# Stepwise replacements in a minibinder against a DUF2190 domain-containing protein

The target was a DUF2190 domain-containing protein.

Target sequence: MSQKIVVLALTVTASGAVAGHRFVGFDGAQVAASGGDAMGVAGHDAVDGQDLALDVMGTSVVETAGAVAVGDEVVSDASGMAITNPGVGGEIVLARALDSAAGAGEFIEVLLVR

Starting binder sequence: MEVLEFDWRRLGEGLLEAHLLVEYPDAFPGSGYKGPATVIVDEDMASSERELRDLAARIVEEFFEEMRNRS

Predicted structure:
């Protein structure tokens, strides 16, 4: 039951299928590499070639792939889900967690960073 | 960046929603952006339609410039 406060949303063309609440790259594809860069968070599901609204500034809601604590640096896993930055180097921090999650499959509000 | 179309509405609860159609040829390294942008701001941040348009355009422009300049 997380809420979000979107300041800026932009539209991209989805490249492949995108699940809502996943990190999406600048090419319109759901992030597929752990620690990868993203343009924003998908506001809804999309199929290849569909217009897709991305939350790019403000807060958004992202599905988790593991436990997250409030205040954690959030990076993407290889499926565009939120994970706590493992701190092993090379990861691009995409957000800071505003909610906690006990494990995968939860939806948390994150503050998007630029 | 060019703002090609602009409209807005009140969302209630002191919020304004600006809808822009923007064209920014250098939005990303090696490519541009042309498409809609939606910006939500507090009504206290703009006291006229012109101020809202200028504020929303600045927010969009600054987002793209920040993304281009990330190391």
């Amino acid at each position: 039951m997380s809420q979000k406060i979107v300041v800026l949303a932009l539209t991209v063309t989805a490249s492949g299928a995108v699940a809502g609440h996943r990190f999406v790259g600048f090419d319109g594809a759901q992030v597929a590499a752990s620690g990868g860069d993203a343009m924003g968070v998908a506001g809804h599901d999309a199929v290849d070639g569909q217009d897709l609204a991305l939350d790019v500034m403000g807060t958004s809601v992202v599905e988790t792939a593991g436990a997250v604590a409030v205040g954690d640096e959030v990076v993407s896993d290889a499926s565009g889900m939120a994970i706590t930055n493992p701190g092993v180097g090379g990861e691009i921090v995409l957000a800071r967690a505003l909610d906690s999650a006990a494990g995968a499959g939860e939806f948390i509000e994150v503050l998007l960073v630029r | 960046m060019e703002v090609l179309e602009f409209d807005w509405r009140r969302l209630g609860e002191g919020l304004l929603e600006a809808h822009l159609l923007v064209e920014y040829p250098d939005a990303f390294p090696g490519s541009g952006y042309k498409g809609p942008a939606t910006v939500i701001v507090d009504e206290d941040m703009a006291s006229s339609e012109r101020e809202l348009r200028d504020l929303a355009a600045r927010i969009v422009e600054e987002f793209f410039e920040e993304m281009r300049n990330r190391s």

Nothing here was measured in an experiment; the structures and binding effects were all predicted by computation.

## Mutant 1: T38V

Thr38, in the binder's third strand, made a backbone-to-backbone hydrogen bond with target Ala9. Replacing it with valine left computed binding about the same, so the starting design remained the template.

Val38 kept the hydrogen bond. Threonine and valine are similar in size and both suit a β-strand, so the threonine hydroxyl probably contributed little.

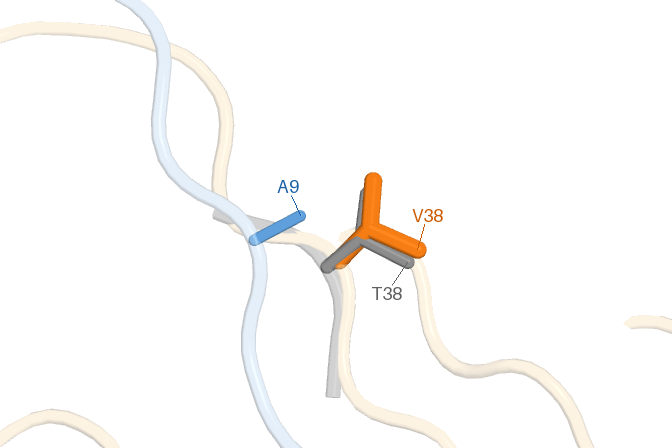
T38V beside target Ala9, with the old side chain in gray, the new one in orange and the target in blue. The close-ups each come from a single predicted structure, whose polar contacts are dashed; the text goes by what most predictions agree on, which may be fewer bonds.

## Mutant 2: E66M

Glu66 in the binder's helix, which lay against target Arg114, was changed to methionine. Computed binding went up, and this mutant became the template.

Met66 also rested against Arg114. Despite their opposite charges, the glutamate had formed no salt bridge with that arginine in the model. Methionine may have made the same packing contact without the cost of partly shielding a carboxylate from water.

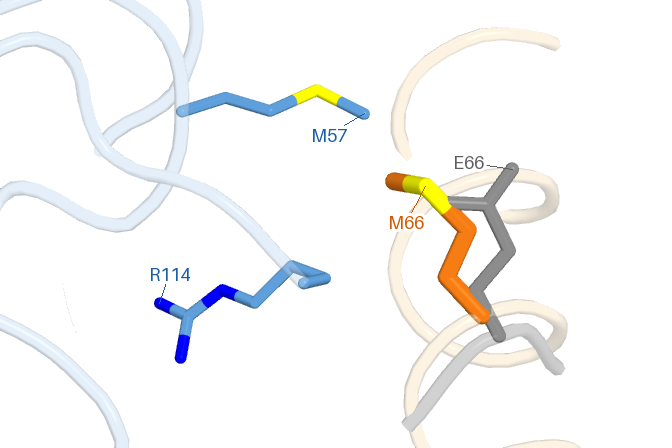
E66M with target Met57 and Arg114.

## Mutant 3: T38V

The valine replacement was now made on the template carrying E66M, where binder Thr38 still paired with the backbone of target Ala9. Computed binding held roughly steady, and the replacement was not kept.

The backbone pairing survived once more, as expected for a hydrogen bond that involves neither side chain.

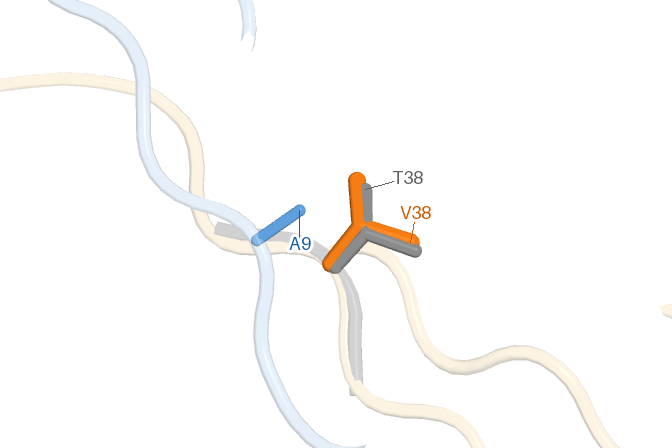
T38V and target Ala9.

## Mutant 4: M67D

Aspartate replaced binder Met67, a helix residue in contact with target Phe26 and Arg114. The change was computed to be unfavorable, and the template kept its methionine.

Asp67 still touched Phe26 and formed a salt bridge with Arg114, while binder Phe63 also gained contact with that arginine. A new salt bridge is not automatically a net gain. Here it probably failed to repay the cost of putting a short, charged side chain beside an aromatic ring that a long, nonpolar one had covered.

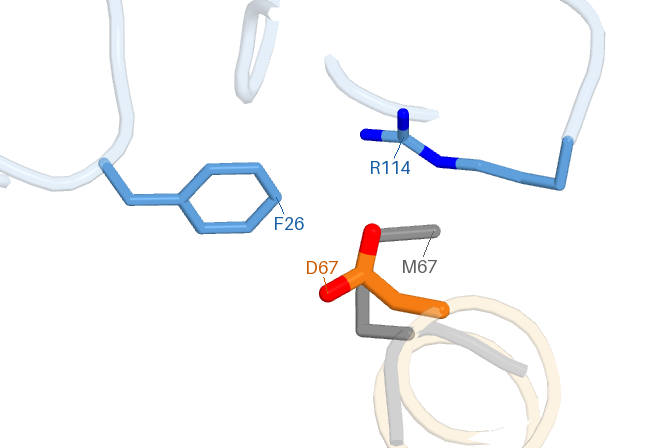
M67D with target Phe26 and Arg114.

## Mutant 5: R70M

Arg70, in the loop at the binder's C-terminal end, formed a salt bridge with target Asp37 and leaned on target Phe26. With methionine in its place, computed binding went down sharply. The template was unchanged.

Met70 made no lasting contact with the target. Methionine retains much of arginine's length, which suggested that the charged group was what held this residue at the interface.

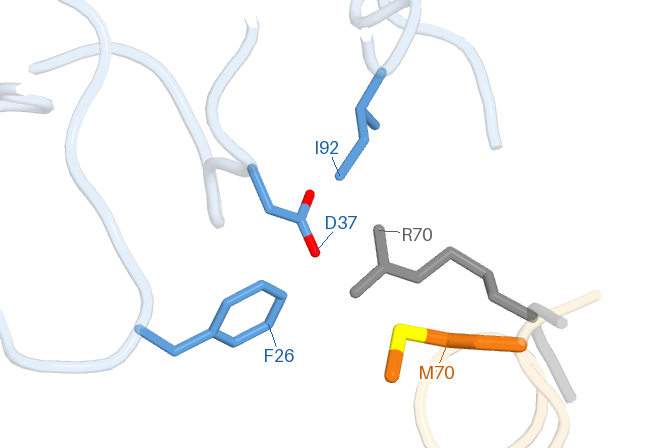
R70M with target Phe26, Asp37 and Ile92.

## Mutant 6: G12P

Proline replaced Gly12, a residue in the binder's first strand with no persistent target contact. The effect on computed binding was about neutral, and the template stayed as it was.

Pro12 did not engage the target either. Proline restricts the backbone far more than glycine does, but this position apparently tolerated the restriction.

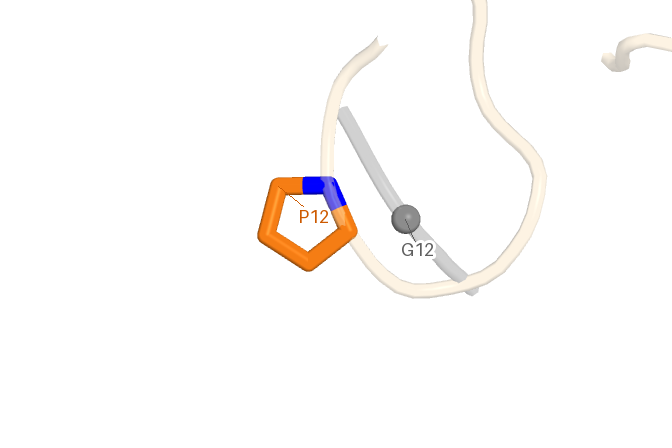
G12P, with no target residue near enough to show.

## Mutant 7: V60W and R70I

Two binder residues changed together. Val60 in the helix, which only grazed target Leu8, became tryptophan, and Arg70, which touched target Phe26 and paired with target Asp37, became isoleucine. The combination was computed to be strongly unfavorable and was dropped.

The binder could not be placed reliably on the target, so there were no new contacts to interpret. Losing the salt bridge was a plausible cause, given mutant 5. Whether the bulky tryptophan added to the damage could not be determined.

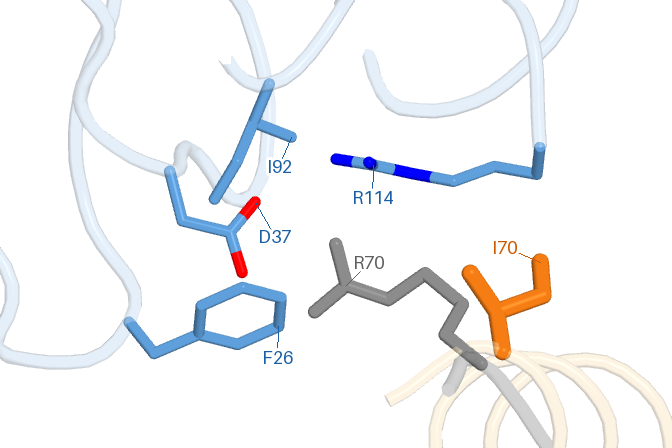
R70I with target Phe26, Asp37, Ile92 and Arg114.

## Mutant 8: T38L and F63K

Leucine replaced binder Thr38, the backbone partner of target Ala9. Lysine replaced Phe63, which reached from the binder's helix onto target Leu8, Leu10, Met39, Val56 and Met57. Computed binding fell steeply, and neither replacement was retained.

This mutant had no trustworthy bound arrangement. Lys63 was the likelier culprit, since a charge is costly to bury in such a hydrophobic patch, but neither replacement was tested alone.

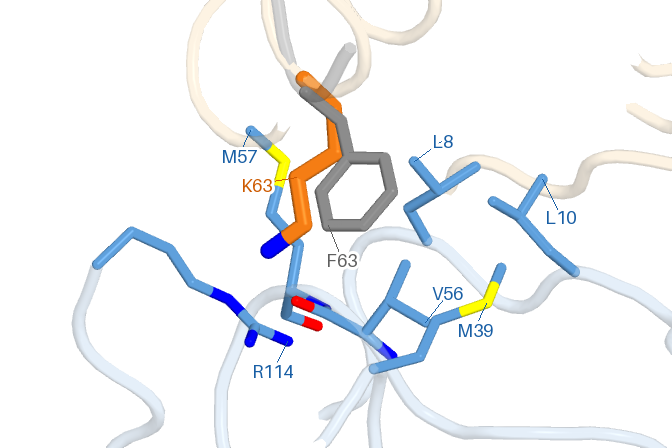
F63K, with the mutant overlaid on the earlier design's pose, among target Leu8, Leu10, Met39, Val56, Met57 and Arg114.

## Mutant 9: F63W

Binder Phe63, seated against target Leu8, Leu10, Met39, Val56 and Met57, was changed to tryptophan. There was little change in computed binding, so phenylalanine stayed in the template.

Trp63 covered the same residues and added a hydrogen bond to the backbone of Val56. The patch seemed to have room for a larger aromatic ring, although the extra size and hydrogen bond brought no clear benefit.

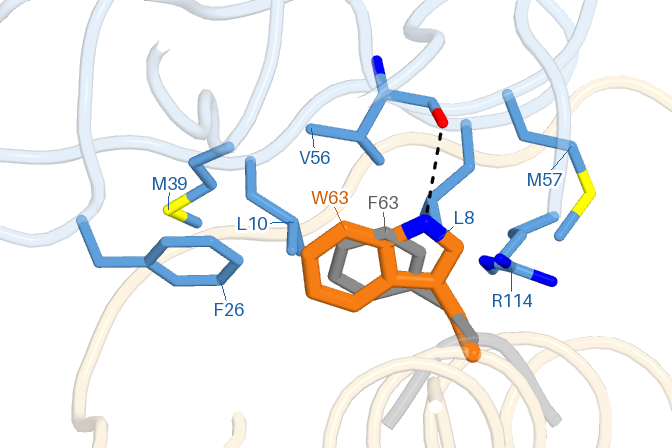
F63W among target Leu8, Leu10, Phe26, Met39, Val56, Met57 and Arg114.

## Mutant 10: F63A and R70H

Alanine replaced binder Phe63 on that same hydrophobic patch, and histidine replaced binder Arg70 next to target Phe26 and Asp37. Computed binding went down by a wide margin, and the mutant was set aside.

Ala63 reached only target Met57, and His70 merely brushed target Asp37, Ile92 and Arg114. Binder Met67 picked up a contact with target Val56. Most of the packing at position 63 disappeared along with the salt bridge, so both replacements may have contributed, in unknown proportions.

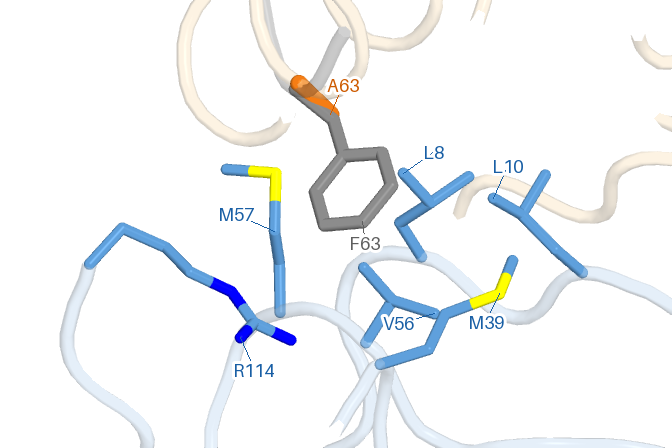
F63A with target Leu8, Leu10, Met39, Val56, Met57 and Arg114.

## Mutant 11: A37L

Ala37 in the binder's third strand, in only faint contact with target Leu8, Ala9 and Leu10, became leucine. Computed binding stayed about level, and the replacement was not carried forward.

Leu37 settled against Leu8 and Leu10. Nearby, binder Tyr33 gained packing with target Thr11, and binder Pro36 gained backbone hydrogen bonding to the same residue. The added contacts did not translate into a predicted advantage, for no obvious structural reason.

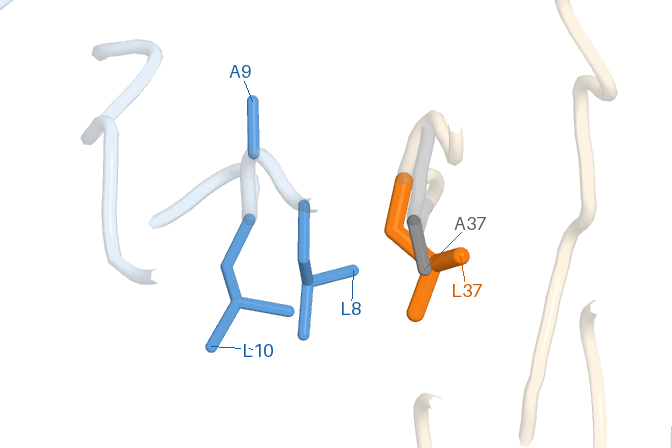
A37L beside target Leu8, Ala9 and Leu10.

## Mutant 12: E62N

Asparagine replaced Glu62, which sat in the binder's helix without a stable contact to the target. This was computed to be unfavorable, and the template kept glutamate.

Asn62 had no stable contact either, so the interface did not explain the result. Asparagine is a poorer helix former than glutamate and may have unsettled the helix next to binder Phe63. The lost negative charge was another possibility.

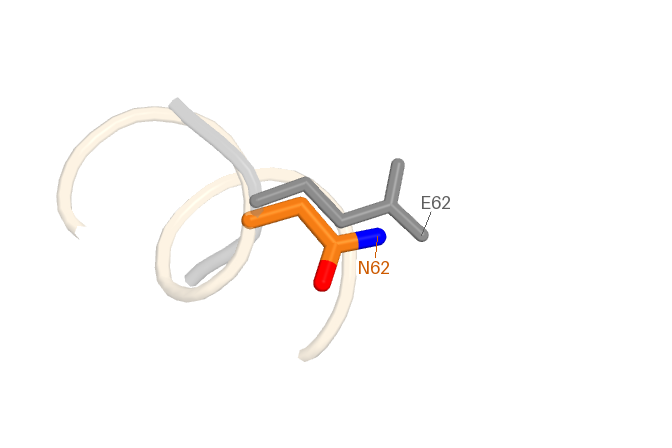
E62N, with no target residue within drawing range.

## Mutant 13: Y33H and M67E

Tyr33, in the binder's third strand, lay on target Leu10 and hydrogen-bonded to the backbone of target Thr11. It became histidine, while binder Met67, against target Phe26 and Arg114, became glutamate. Together they left computed binding essentially unchanged, and neither was adopted.

His33 only skimmed target Thr11 and Val12. Glu67 touched Phe26 and formed a salt bridge with Arg114, but sat near the like charge of target Asp37. Elsewhere, binder Pro36 gained backbone hydrogen bonding with Thr11, and binder Ile59 reached target Leu8.

Gains and losses may have cancelled. Glutamate's extra length might also suit position 67 better than the aspartate of mutant 4, though the paired replacements left that uncertain.

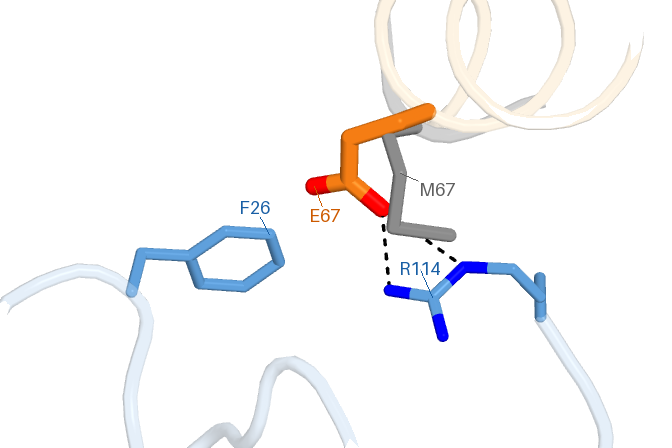
M67E with target Phe26 and Arg114.

## Mutant 14: G12P and T38M

Proline replaced binder Gly12, which had no regular target contact, and methionine replaced binder Thr38, which met target Ala9 through its backbone. The pair was computed to be favorable, and both joined E66M in the new template.

Met38 preserved the backbone hydrogen bond and also packed against Ala9, while Pro12 stayed off the target. G12P alone had been neutral on the same template, which pointed to Met38, although a joint effect remained possible. Its long, flexible side chain probably reached surface that threonine and valine could not.

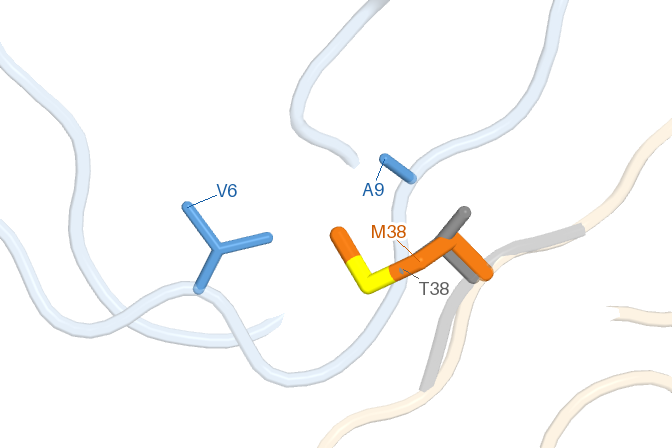
T38M with target Val6 and Ala9.

## Mutant 15: R70P

In this template, binder Arg70 made its salt bridge with target Asp37 while lying close to the positive charge of target Arg114. Changing it to proline sent computed binding far down, so arginine was retained.

Pro70 had no sustained contact with the target. As with methionine at this position, the missing salt bridge was the likely cause, and its value appeared to outweigh any repulsion from Arg114.

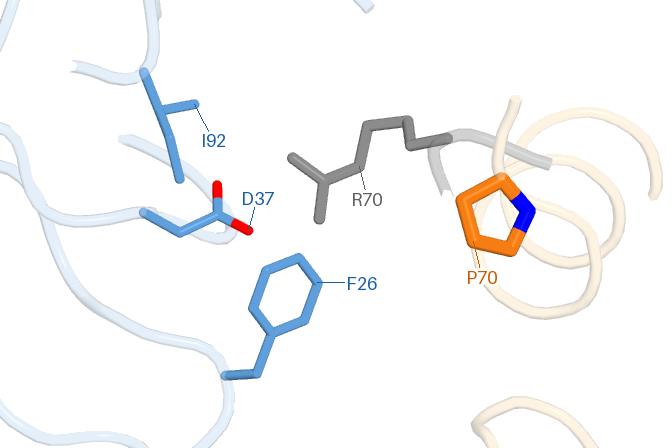
R70P with target Phe26, Asp37 and Ile92.

## Mutant 16: Y33K

Lysine replaced binder Tyr33, which rested on target Leu10 and hydrogen-bonded to the backbone of target Thr11. The replacement was computed to be highly unfavorable, and the template did not change.

Lys33 found no steady partner on the target, and a new backbone hydrogen bond between binder Pro36 and Thr11 did not compensate. A flexible, charged side chain was probably a poor substitute for a ring beside Leu10. Histidine, which retains a ring, had been tolerated in mutant 13 even with weak contacts, though only tested alongside M67E.

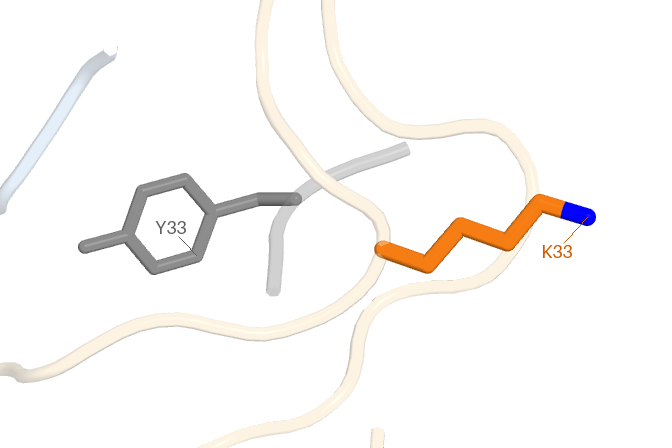
Y33K, with the old binder overlaid on the new pose and no target residue close enough to draw.

## Mutant 17: Y24D

Tyr24, in the binder's second strand, had no consistent contact with the target and was changed to aspartate. Computed binding rose, making this mutant the template.

Asp24 did not engage the target either, and binder Phe64 lost its contact with target Leu10, so the contacts did not account for the gain. An indirect effect of the added negative charge, or a small adjustment in the binder's fold, was conceivable.

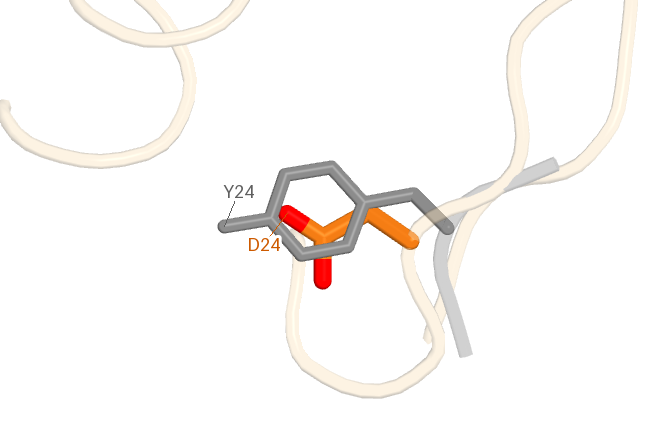
Y24D, with no target residue close enough to appear.

## The resulting design

The best design overall was mutant 17, which carried G12P, Y24D, T38M and E66M. Its computed binding was far above that of the starting design, and its interface was predicted with confidence.

Final binder sequence: MEVLEFDWRRLPEGLLEAHLLVEDPDAFPGSGYKGPAMVIVDEDMASSERELRDLAARIVEEFFEMMRNRS

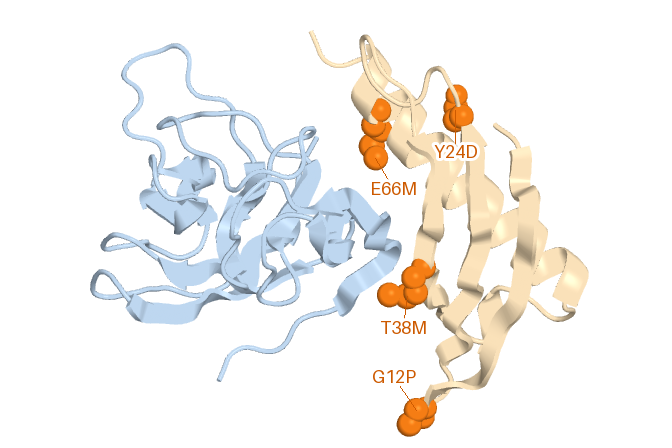
The whole final complex, with the target in pale blue, the binder in pale orange and side chains that differ from the start as orange spheres.

## What this target wants from a binder

The predictions favored a binder strand paired with the target's strand, with binder Met38 and Ile40 hydrogen-bonded through the backbone to target Ala9 and Val7. At position 38, methionine added packing and appeared helpful alongside Pro12, whereas valine gave no gain. Along the same strand, binder Pro36 touched target Thr11, and Tyr33 covered target Leu10 while bonding to the Thr11 backbone. A ring seemed preferable at position 33, and lysine was strongly disfavored.

The target's hydrophobic patch around Leu8, Leu10, Val56 and Met57 was best served by an aromatic residue at binder position 63, with phenylalanine and tryptophan about equal. Mutants with lysine or alanine there fared very poorly, though each carried another replacement. Binder Ile59 on target Met57 and binder Phe28 on target Phe26 and Met39 extended the nonpolar contact.

Near target Arg114, the predictions favored methionine over glutamate at binder position 66, and over aspartate at 67. The clearest charge preference was for binder Arg70 opposite target Asp37, since every mutant lacking that arginine showed a large loss of computed binding. Positions without direct contact also mattered: the predictions preferred aspartate to tyrosine at binder position 24, and argued against replacing Glu62 in the binder's helix with asparagine.